The target is a DUF1488 family protein from Caballeronia, possibly a single domain of it, and the binder is an antibody Fv. All structures and outcomes here are computed predictions, not experimental measurements.

Target sequence: MDIRISADAVVSGDSSFVIFDAHFRERSVQCSIARATLLQYVWAPSGASDAQLLKSFFDGRKRIEAIVCRKLLATQGEAVGLSMSDFAR

Starting design: VH: EVQLLESGPGLVKPSQTLSLTCTVSGGSISSKRLSLSWIRQHPGKGLEWIGYILYSGYTNYNPSLKSRVAMSVDTSKNQFSLTLSSVTAADTAVYYCARRVALSGGFPIWGQGTLVTVSS VL: DIQMTQSPSSLSASVGDRVTIACRASQSVYNYLNWYQQKPGKAPKLLIYAASSLQSGVPSRFSGSGSGTDFTLTISSVRPEDFATYFCQQYQDVPFTFGQGTKVDIK

Predicted structure:
């Protein structure tokens, strides 16, 4: 099952999320990943700036793609937010 | 109405650094949703994307130019900038700055372009 | 890098003709495809984004279609002001890349 995350992303206005698009089953679906999740599971530094969050997001893109794919299957392709529980076994 | 204007020297000698500034009027560049790019057009050739910079200072560069390119943003002057080091005649082009909303697709807003010639 | 190839490289049309321009990507770009118009001495102007979405202020005679690797820009009834060069551009992956352009001459 192929999924591709968009080539760019944005940090939410309150800096709580990174917002991105994923292409899944011929649809583009807007997704988000919480700051806390990036800190813990994709190794963003504590107190990360917006630029550091984006760097961590793009450095971890393959791992994020795998989790997004799993969650989009579970939600039948609806827009999703990724939390720490999505990275748990 | 948002407008972009490129400025900088039109003639640069080989091996030197090309420096350009894009000044934004009629709007701010400090929105977290904005993506600011440099794009160049070589004489008789197509368009080449150089890279983008976000409000945060996060940059993403064309890998073919990454070792020579730097971009920066100065929100207090409503400007973003490009440097390209170690230029050769192959860097002669019209340089455009362009703005898009990230994730939204195309570049709806472009500057008028500035010709930079690399020549002895 | 994702290579974008346009065809034809040039064409001539009479006012009222239907014009189609093809763009092919070297790998899937899904719907992350834009079309631009450029007139001599001017910056590119965005016509179509996301393969088929018409940019605000662009006449409805312009349309885009396709997905994946094969895309088409159509001008349903060419007008004199449509004399220009047209470019496709993908934004699925970095570097963003453009087609080499298609020049449309009005007879």
């Amino acid at each position: 099952m192929d999924i591709r995350i968009s080539a760019d992303a944005v940090v939410s206005g309150d800096s709580s999320f990174v917002i991105f698009d994923a292409h899944f089953r011929e649809r583009s679906v807007q997704c988000s990943i919480a700051r806390a999740t990036l800190l813990q599971y994709v190794w963003a530094p504590s107190g990360a700036s917006d630029a550091q969050l984006l760097k961590s997001f793009f450095d971890g893109r393959k791992r994020i793609e795998a989790i997004v794919c799993r969650k989009l299957l579970a939600t039948q392709g609806e827009a999703v937010g990724l939390s720490m529980s999505d990275f748990a076994r | 109405e948002v407008q972009l204007l490129e400025s900088g020297p039109g003639l640069v000698k080989p091996s030197q650094t090309l420096s350009l500034t894009c000044t934004v009027s009629g709007g701010s560049i400090s929105s977290k949703r904005l993506s600011l790019s440099w794009i160049r057009q070589h004489p008789g050739k197509g368009l080449e994307w150089i890279g983008y910079i976000l409000y945060s200072g996060y940059t993403n560069y064309n890998p073919s130019l990454k070792s020579r390119v730097a971009m920066s943003v100065d929100t207090s002057k409503n400007q973003f900038s490009l440097t390209l080091s170690s230029v050769t005649a192959a860097d002669t082009a019209v340089y455009y700055c362009a703005r898009r909303v990230a994730l939204s697709g195309g570049f709806p807003i472009w500057g008028q372009g500035t010709l930079v010639t690399v020549s002895s | 890098d994702i290579q974008m190839t346009q065809s034809p490289s040039s064409l001539s049309a009479s006012v009222g003709d239907r014009v189609t321009i093809a763009c092919r990507a070297s790998q899937s770009v899904y719907n992350y495809l834009n079309w631009y118009q450029q007139k001599p001495g001017k910056a590119p102007k965005l016509l179509i984004y996301a393969a088929s979405s018409l940019q605000s202020g662009v006449p409805s005679r312009f349309s885009g279609s396709g997905s994946g690797t094969d895309f088409t820009l159509t001008i349903s009834s060419v007008r004199p002001e449509d004399f220009a060069t047209y470019f496709c551009q993908q934004y699925q992956d970095v570097p963003f890349t453009f087609g080499q352009g298609t020049k449309v001459d009005i007879k």

Residues are numbered sequentially along each chain, not by an antibody scheme. In the starting design, heavy R100 and L103 in CDR-H3 meet target loop residue D8, with L103 also reaching the strand at I19 and F20. Heavy Y58 lies against a target helix, and heavy K32 pairs with target D50. Light Y30 and Y32 face the target's strands, while light D93 forms salt bridges with target R4 and R61.

## Design 1

Heavy L54 in CDR-H2 grazes target A9 and L54, and heavy R100 forms a salt bridge with target D8. True or false: heavy L54I with R100Y weakens predicted binding.

Result: True, it becomes far weaker, and no reliable pose emerges. Tyrosine cannot replace arginine's positive charge opposite D8, a plausible cause, though the branched isoleucine may also contribute. The starting design remains the current lead.

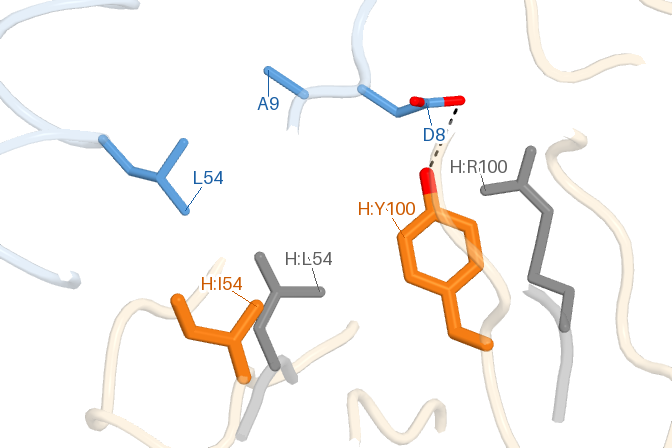
Heavy R100Y and L54I near target D8, A9 and L54, with old side chains gray, new ones orange and target residues blue. Only one of the repeated predictions is pictured each time, with dashes for its possible hydrogen bonds; the discussion ignores those that don't recur across predictions.

## Design 2

Heavy K32 in CDR-H1 hydrogen-bonds to target S15 and the G13 backbone, besides pairing with D50. Heavy A102 in CDR-H3 brushes target D8 and V10. Does the heavy K32R and A102R variant show enhanced predicted affinity over the current lead?

Result: No, diminished, and the pair is dropped. Its placement is uncertain. Arginine might seem suited to the nearby aspartates, but its bulky charged tip may fit poorly at either site.

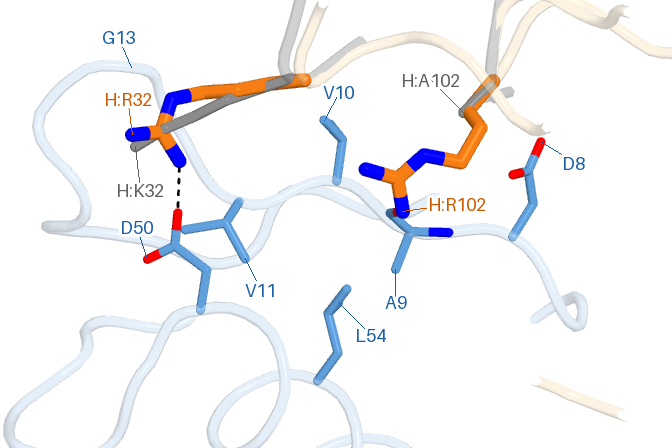
Heavy K32R and A102R near target D8, V10, G13 and D50.

## Design 3

Heavy Y58 in CDR-H2 rests on target helix residues A51, L54, K55 and F58. Light Y30 lies against target R4 and H23, and light D93 pairs with target R4 and R61. Is predicted binding impaired by heavy Y58Q with light Y30V and D93N?

Result: Yes, severely, so none is kept. The model cannot dock the variant convincingly. Losing the broad aromatic faces and the negative charge could each be costly, and their effects cannot be separated.

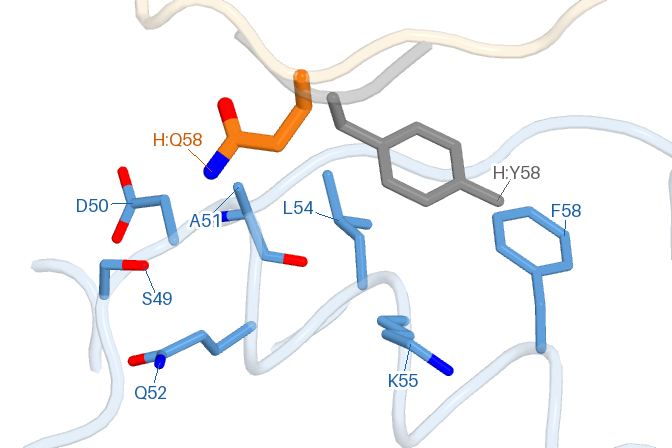
Heavy Y58Q, with the variant laid onto the earlier design's pose, near target A51, L54, K55 and F58.

## Design 4

Light N31 in CDR-L1 only skims target H23 and S28. True or false: light N31H makes the Fv a weaker predicted binder.

Result: False; its computed binding barely shifts, and the current lead stands. Histidine makes equally faint contact, with target H23 and E26, suggesting a position at the rim of the interface.

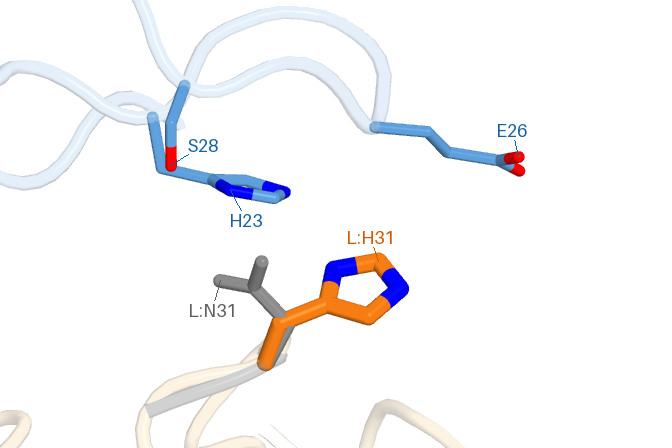
Light N31H near target H23, E26 and S28.

## Design 5

Heavy Y58 covers the target helix, while heavy N60, also in CDR-H2, just reaches target A7. Does the heavy Y58M and N60W variant show enhanced predicted affinity?

Result: No, it is greatly diminished, and the pair is discarded. No dependable pose is found. Methionine is hydrophobic but may be a poor replacement for a flat ring, or the large tryptophan may crowd the interface.

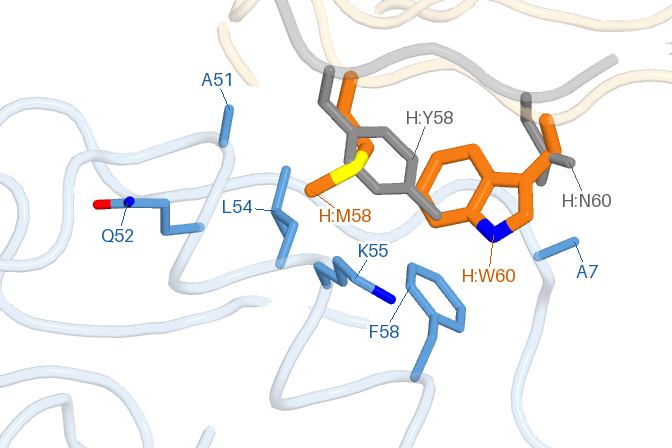
Heavy Y58M and N60W near target A7, A51, L54, K55 and F58.

## Design 6

Heavy A102 offers only a methyl group to target D8 and V10, with marginal contact. Is predicted binding impaired by heavy A102M?

Result: Not at all; it is enhanced, and this becomes the current lead. Methionine packs against D8 and V10, and heavy L103 now reaches V10 too. Heavy Y52 loses its contacts with target A7 and D8, and heavy S56 leaves target D50. A flexible, uncharged side chain probably fills the space beside V10 well enough to outweigh those losses.

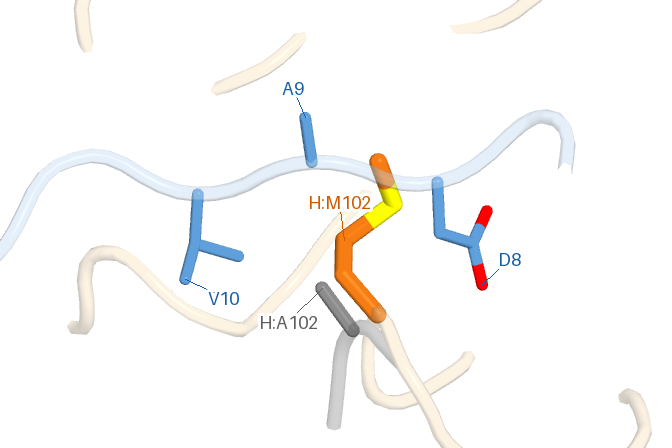
Heavy A102M near target D8, A9 and V10.

## Design 7

Heavy F107 in CDR-H3 has no lasting target contact. Light Q92 in CDR-L3 hydrogen-bonds to the target I5 backbone and makes a backbone-to-backbone hydrogen bond with A7. True or false: heavy F107D with light Q92L weakens predicted binding.

Result: False, it becomes stronger, and both substitutions join the current lead. Leucine gives up the I5 bond, keeps the A7 bond and packs against target R4 and S6. Heavy D107 stays clear of the target. Better nonpolar packing may explain the gain, but an indirect effect of D107 cannot be excluded.

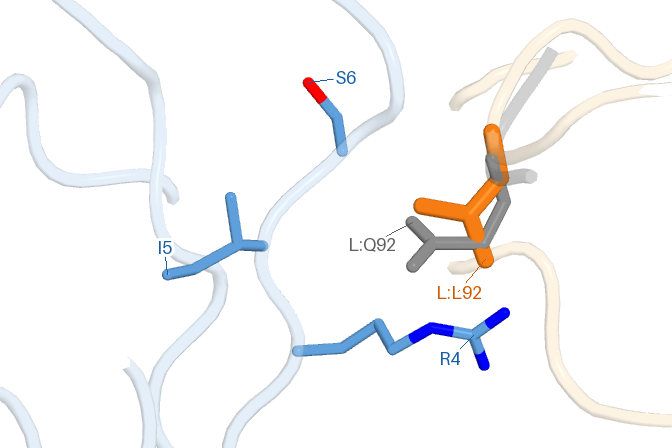
Light Q92L near target R4, I5 and S6.

## Design 8

In the current lead, heavy P108, light N31 and light S53 all lack persistent target contacts. Does the variant with heavy P108E and light N31H and S53N show enhanced predicted affinity?

Result: No, comparable, so none is carried forward. Light H31 brushes target H23 and S28, and light D93 adds packing against target R4. The other new side chains remain off the target, probably too peripheral to matter.

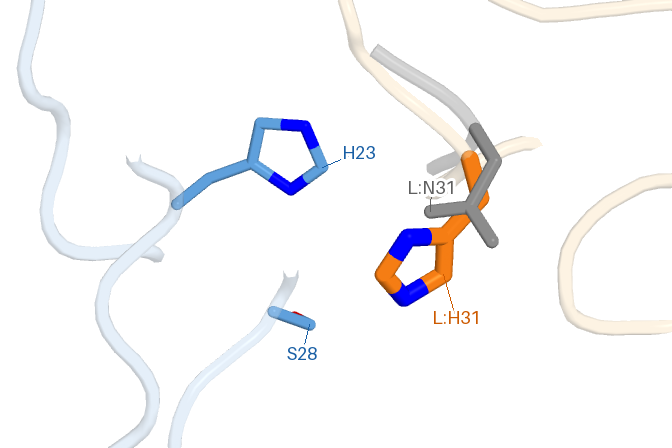
Light N31H near target H23 and S28.

## Design 9

Heavy N60, light N31 and light Y91 in CDR-L3 make no regular contact with the target in the current lead. Is predicted binding impaired by heavy N60S with light N31H and Y91D?

Result: No, it is preserved, and the current lead is unchanged. Light H31 again grazes target H23 and S28, while heavy S60 and light D91 engage nothing consistently. Even a new charge seems tolerable at this noncontacting position.

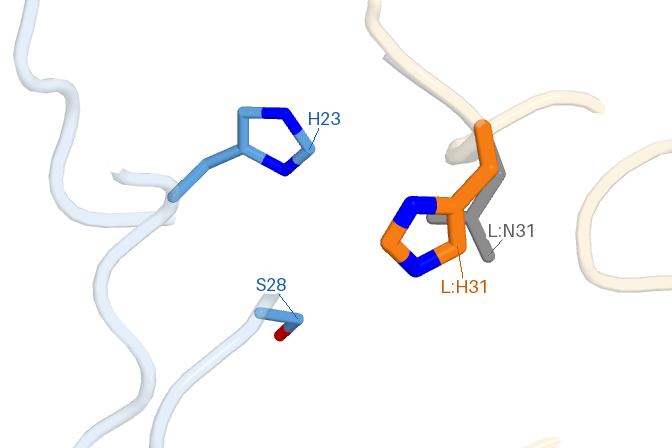
Light N31H beside target H23 and S28.

## Design 10

Heavy M102 packs against target D8 and V10. Heavy L103 hydrogen-bonds to D8 through its backbone and nestles against target D8, V10, I19, F20 and D21. True or false: heavy M102A with L103G weakens predicted binding.

Result: True, it becomes much weaker, and the pair is rejected. The Fv has no credible pose. The starting design docks with alanine at 102, so suspicion falls on glycine, which removes the leucine side chain and may loosen the loop. L103G is not tested alone, however.

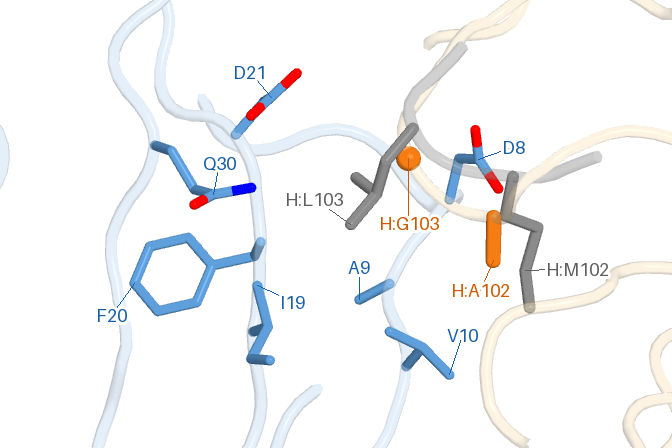
Heavy L103G and M102A near target D8, V10, I19, F20 and D21.

## Design 11

Heavy M102 and L103 together cover the target patch around D8, V10, I19 and F20. Does the heavy M102F and L103Y variant show enhanced predicted affinity?

Result: No, it is sharply diminished, with no trustworthy pose, and the current lead stays. Rigid rings may be too bulky here. Taken with Design 10, this suggests that the patch selects for size and shape as well as hydrophobicity.

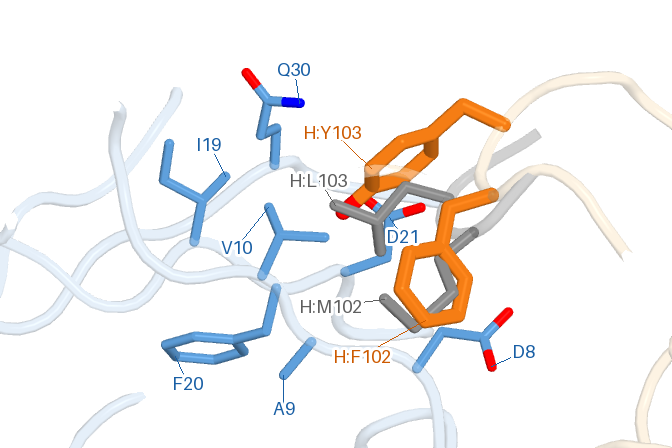
Heavy L103Y and M102F near target D8, V10, I19, F20 and D21.

## Design 12

Heavy G57 sits beside Y58 in CDR-H2, without a stable target contact. Is predicted binding impaired by heavy G57L?

Result: No, it is preserved, but the substitution is not kept. Leucine only skims target A51, and probably buries too little surface to help.

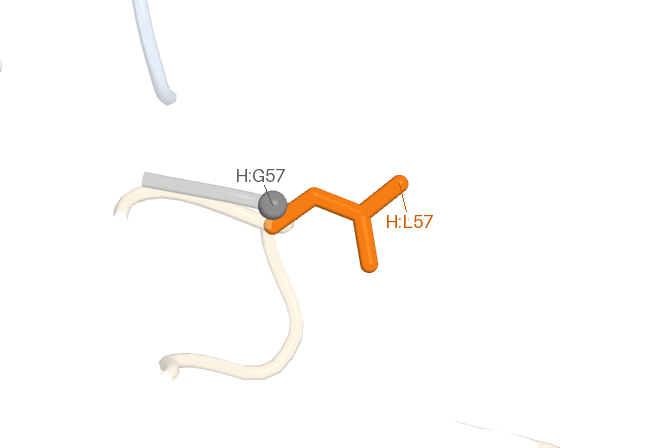
Heavy G57L, with no target residue close enough to be drawn.

## Design 13

Heavy K32 now hydrogen-bonds to target S15 and the S12 and G13 backbones, packs against G13 and pairs with D50. Heavy Y55 grazes target D50, and heavy G105 has no sustained contact. True or false: heavy K32N, Y55K and G105R together weaken predicted binding.

Result: False, it becomes stronger, and all three enter the current lead. Heavy N32 trades the lysine's contacts for a hydrogen bond to the target V11 backbone. Heavy K55 and R105 make no steady contact. Light Y32 gains packing and a hydrogen bond with target D21, while heavy L103 loses touch with V10. The Fv may settle slightly differently, but the contacts do not clearly explain the gain or identify which substitution is responsible.

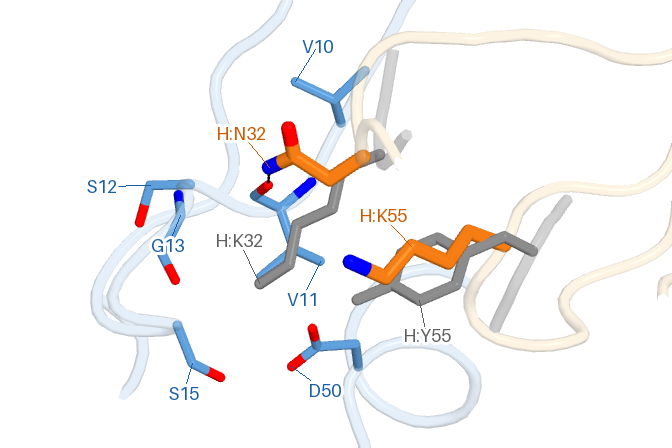
Heavy K32N and Y55K near target V11, S12, G13, S15 and D50.

## Design 14

Light F96 in CDR-L3 packs against target A7. Does the light F96L variant show enhanced predicted affinity?

Result: No, comparable, and F96 is retained. The smaller leucine no longer holds contact with A7, which suggests that this packing contributes little.

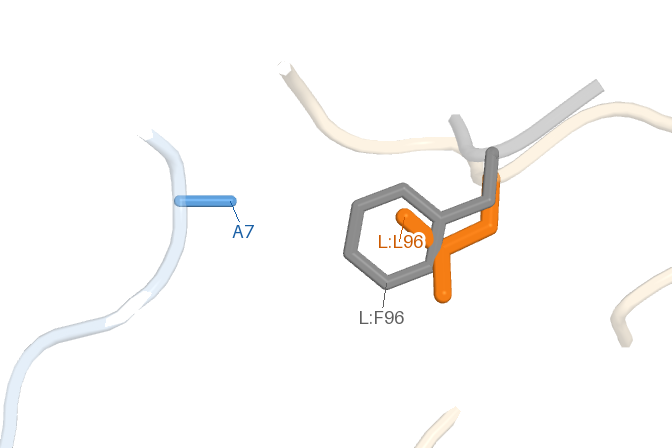
Light F96L near target A7.

## Design 15

Heavy Y58 lies on the target helix. Light Y30 packs against target D2, R4 and H23 and hydrogen-bonds to D2. Light Y32 packs against target S6, D21 and H23 and hydrogen-bonds to D21 and S28. Is predicted binding impaired by heavy Y58K with light Y30D and Y32E?

Result: Yes, severely, and the current lead holds. No convincing pose remains. Besides removing the rings, the substitutions would put like charges near target K55, D2 and D21. Lost packing and repulsion could both contribute.

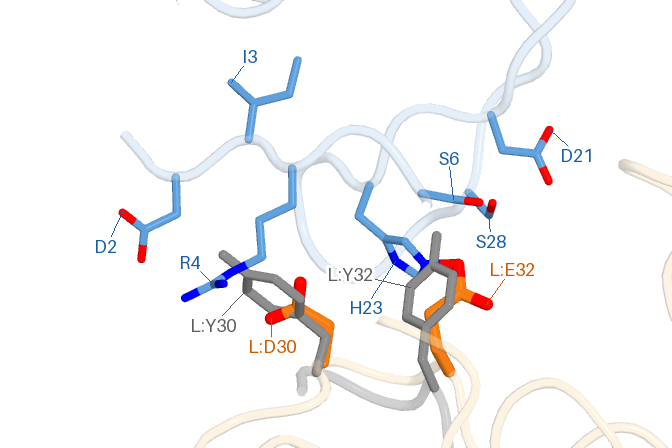
Light Y32E and Y30D near target D2, R4, S6, D21, H23 and S28.

## The final design

The best overall is Design 13, which carries heavy K32N, Y55K, A102M, G105R and F107D with light Q92L. It is predicted to bind far better than the starting design, with a confidently modelled interface.

Final sequence: VH: EVQLLESGPGLVKPSQTLSLTCTVSGGSISSNRLSLSWIRQHPGKGLEWIGYILKSGYTNYNPSLKSRVAMSVDTSKNQFSLTLSSVTAADTAVYYCARRVMLSRGDPIWGQGTLVTVSS VL: DIQMTQSPSSLSASVGDRVTIACRASQSVYNYLNWYQQKPGKAPKLLIYAASSLQSGVPSRFSGSGSGTDFTLTISSVRPEDFATYFCQQYLDVPFTFGQGTKVDIK

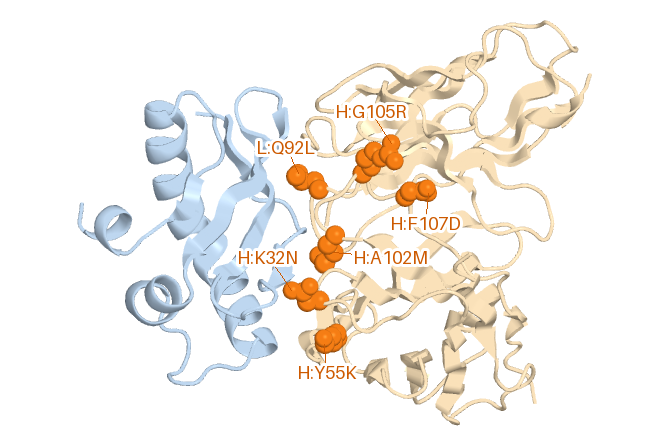
The whole final complex, with the target pale blue, the binder pale orange and side chains that differ from the start as orange spheres.

## What the target wants

Around target D8, V10, I19 and F20, the predictions favor a positive charge at heavy 100 and medium-sized, nonaromatic hydrophobic side chains at heavy 102 and 103. Methionine at 102 is the only gain traced to a single substitution.

They also favor keeping tyrosine at heavy 58 against the helix and at light 30 and 32 against the strands, plus aspartate at light 93 between target R4 and R61. Leucine at light 92 suits target R4 and S6, and asparagine at heavy 32 can reach the V11 backbone, so the D50 salt bridge appears dispensable. These preferences all rest on combined substitutions.

The predictions argue against shrinking the heavy 102 and 103 pair or making it aromatic, putting arginine at both heavy 32 and 102, and replacing the contacting tyrosines, particularly with charges that match the facing target residues. The substitutions tried at heavy 57 and light 31 and 96 make little computed difference.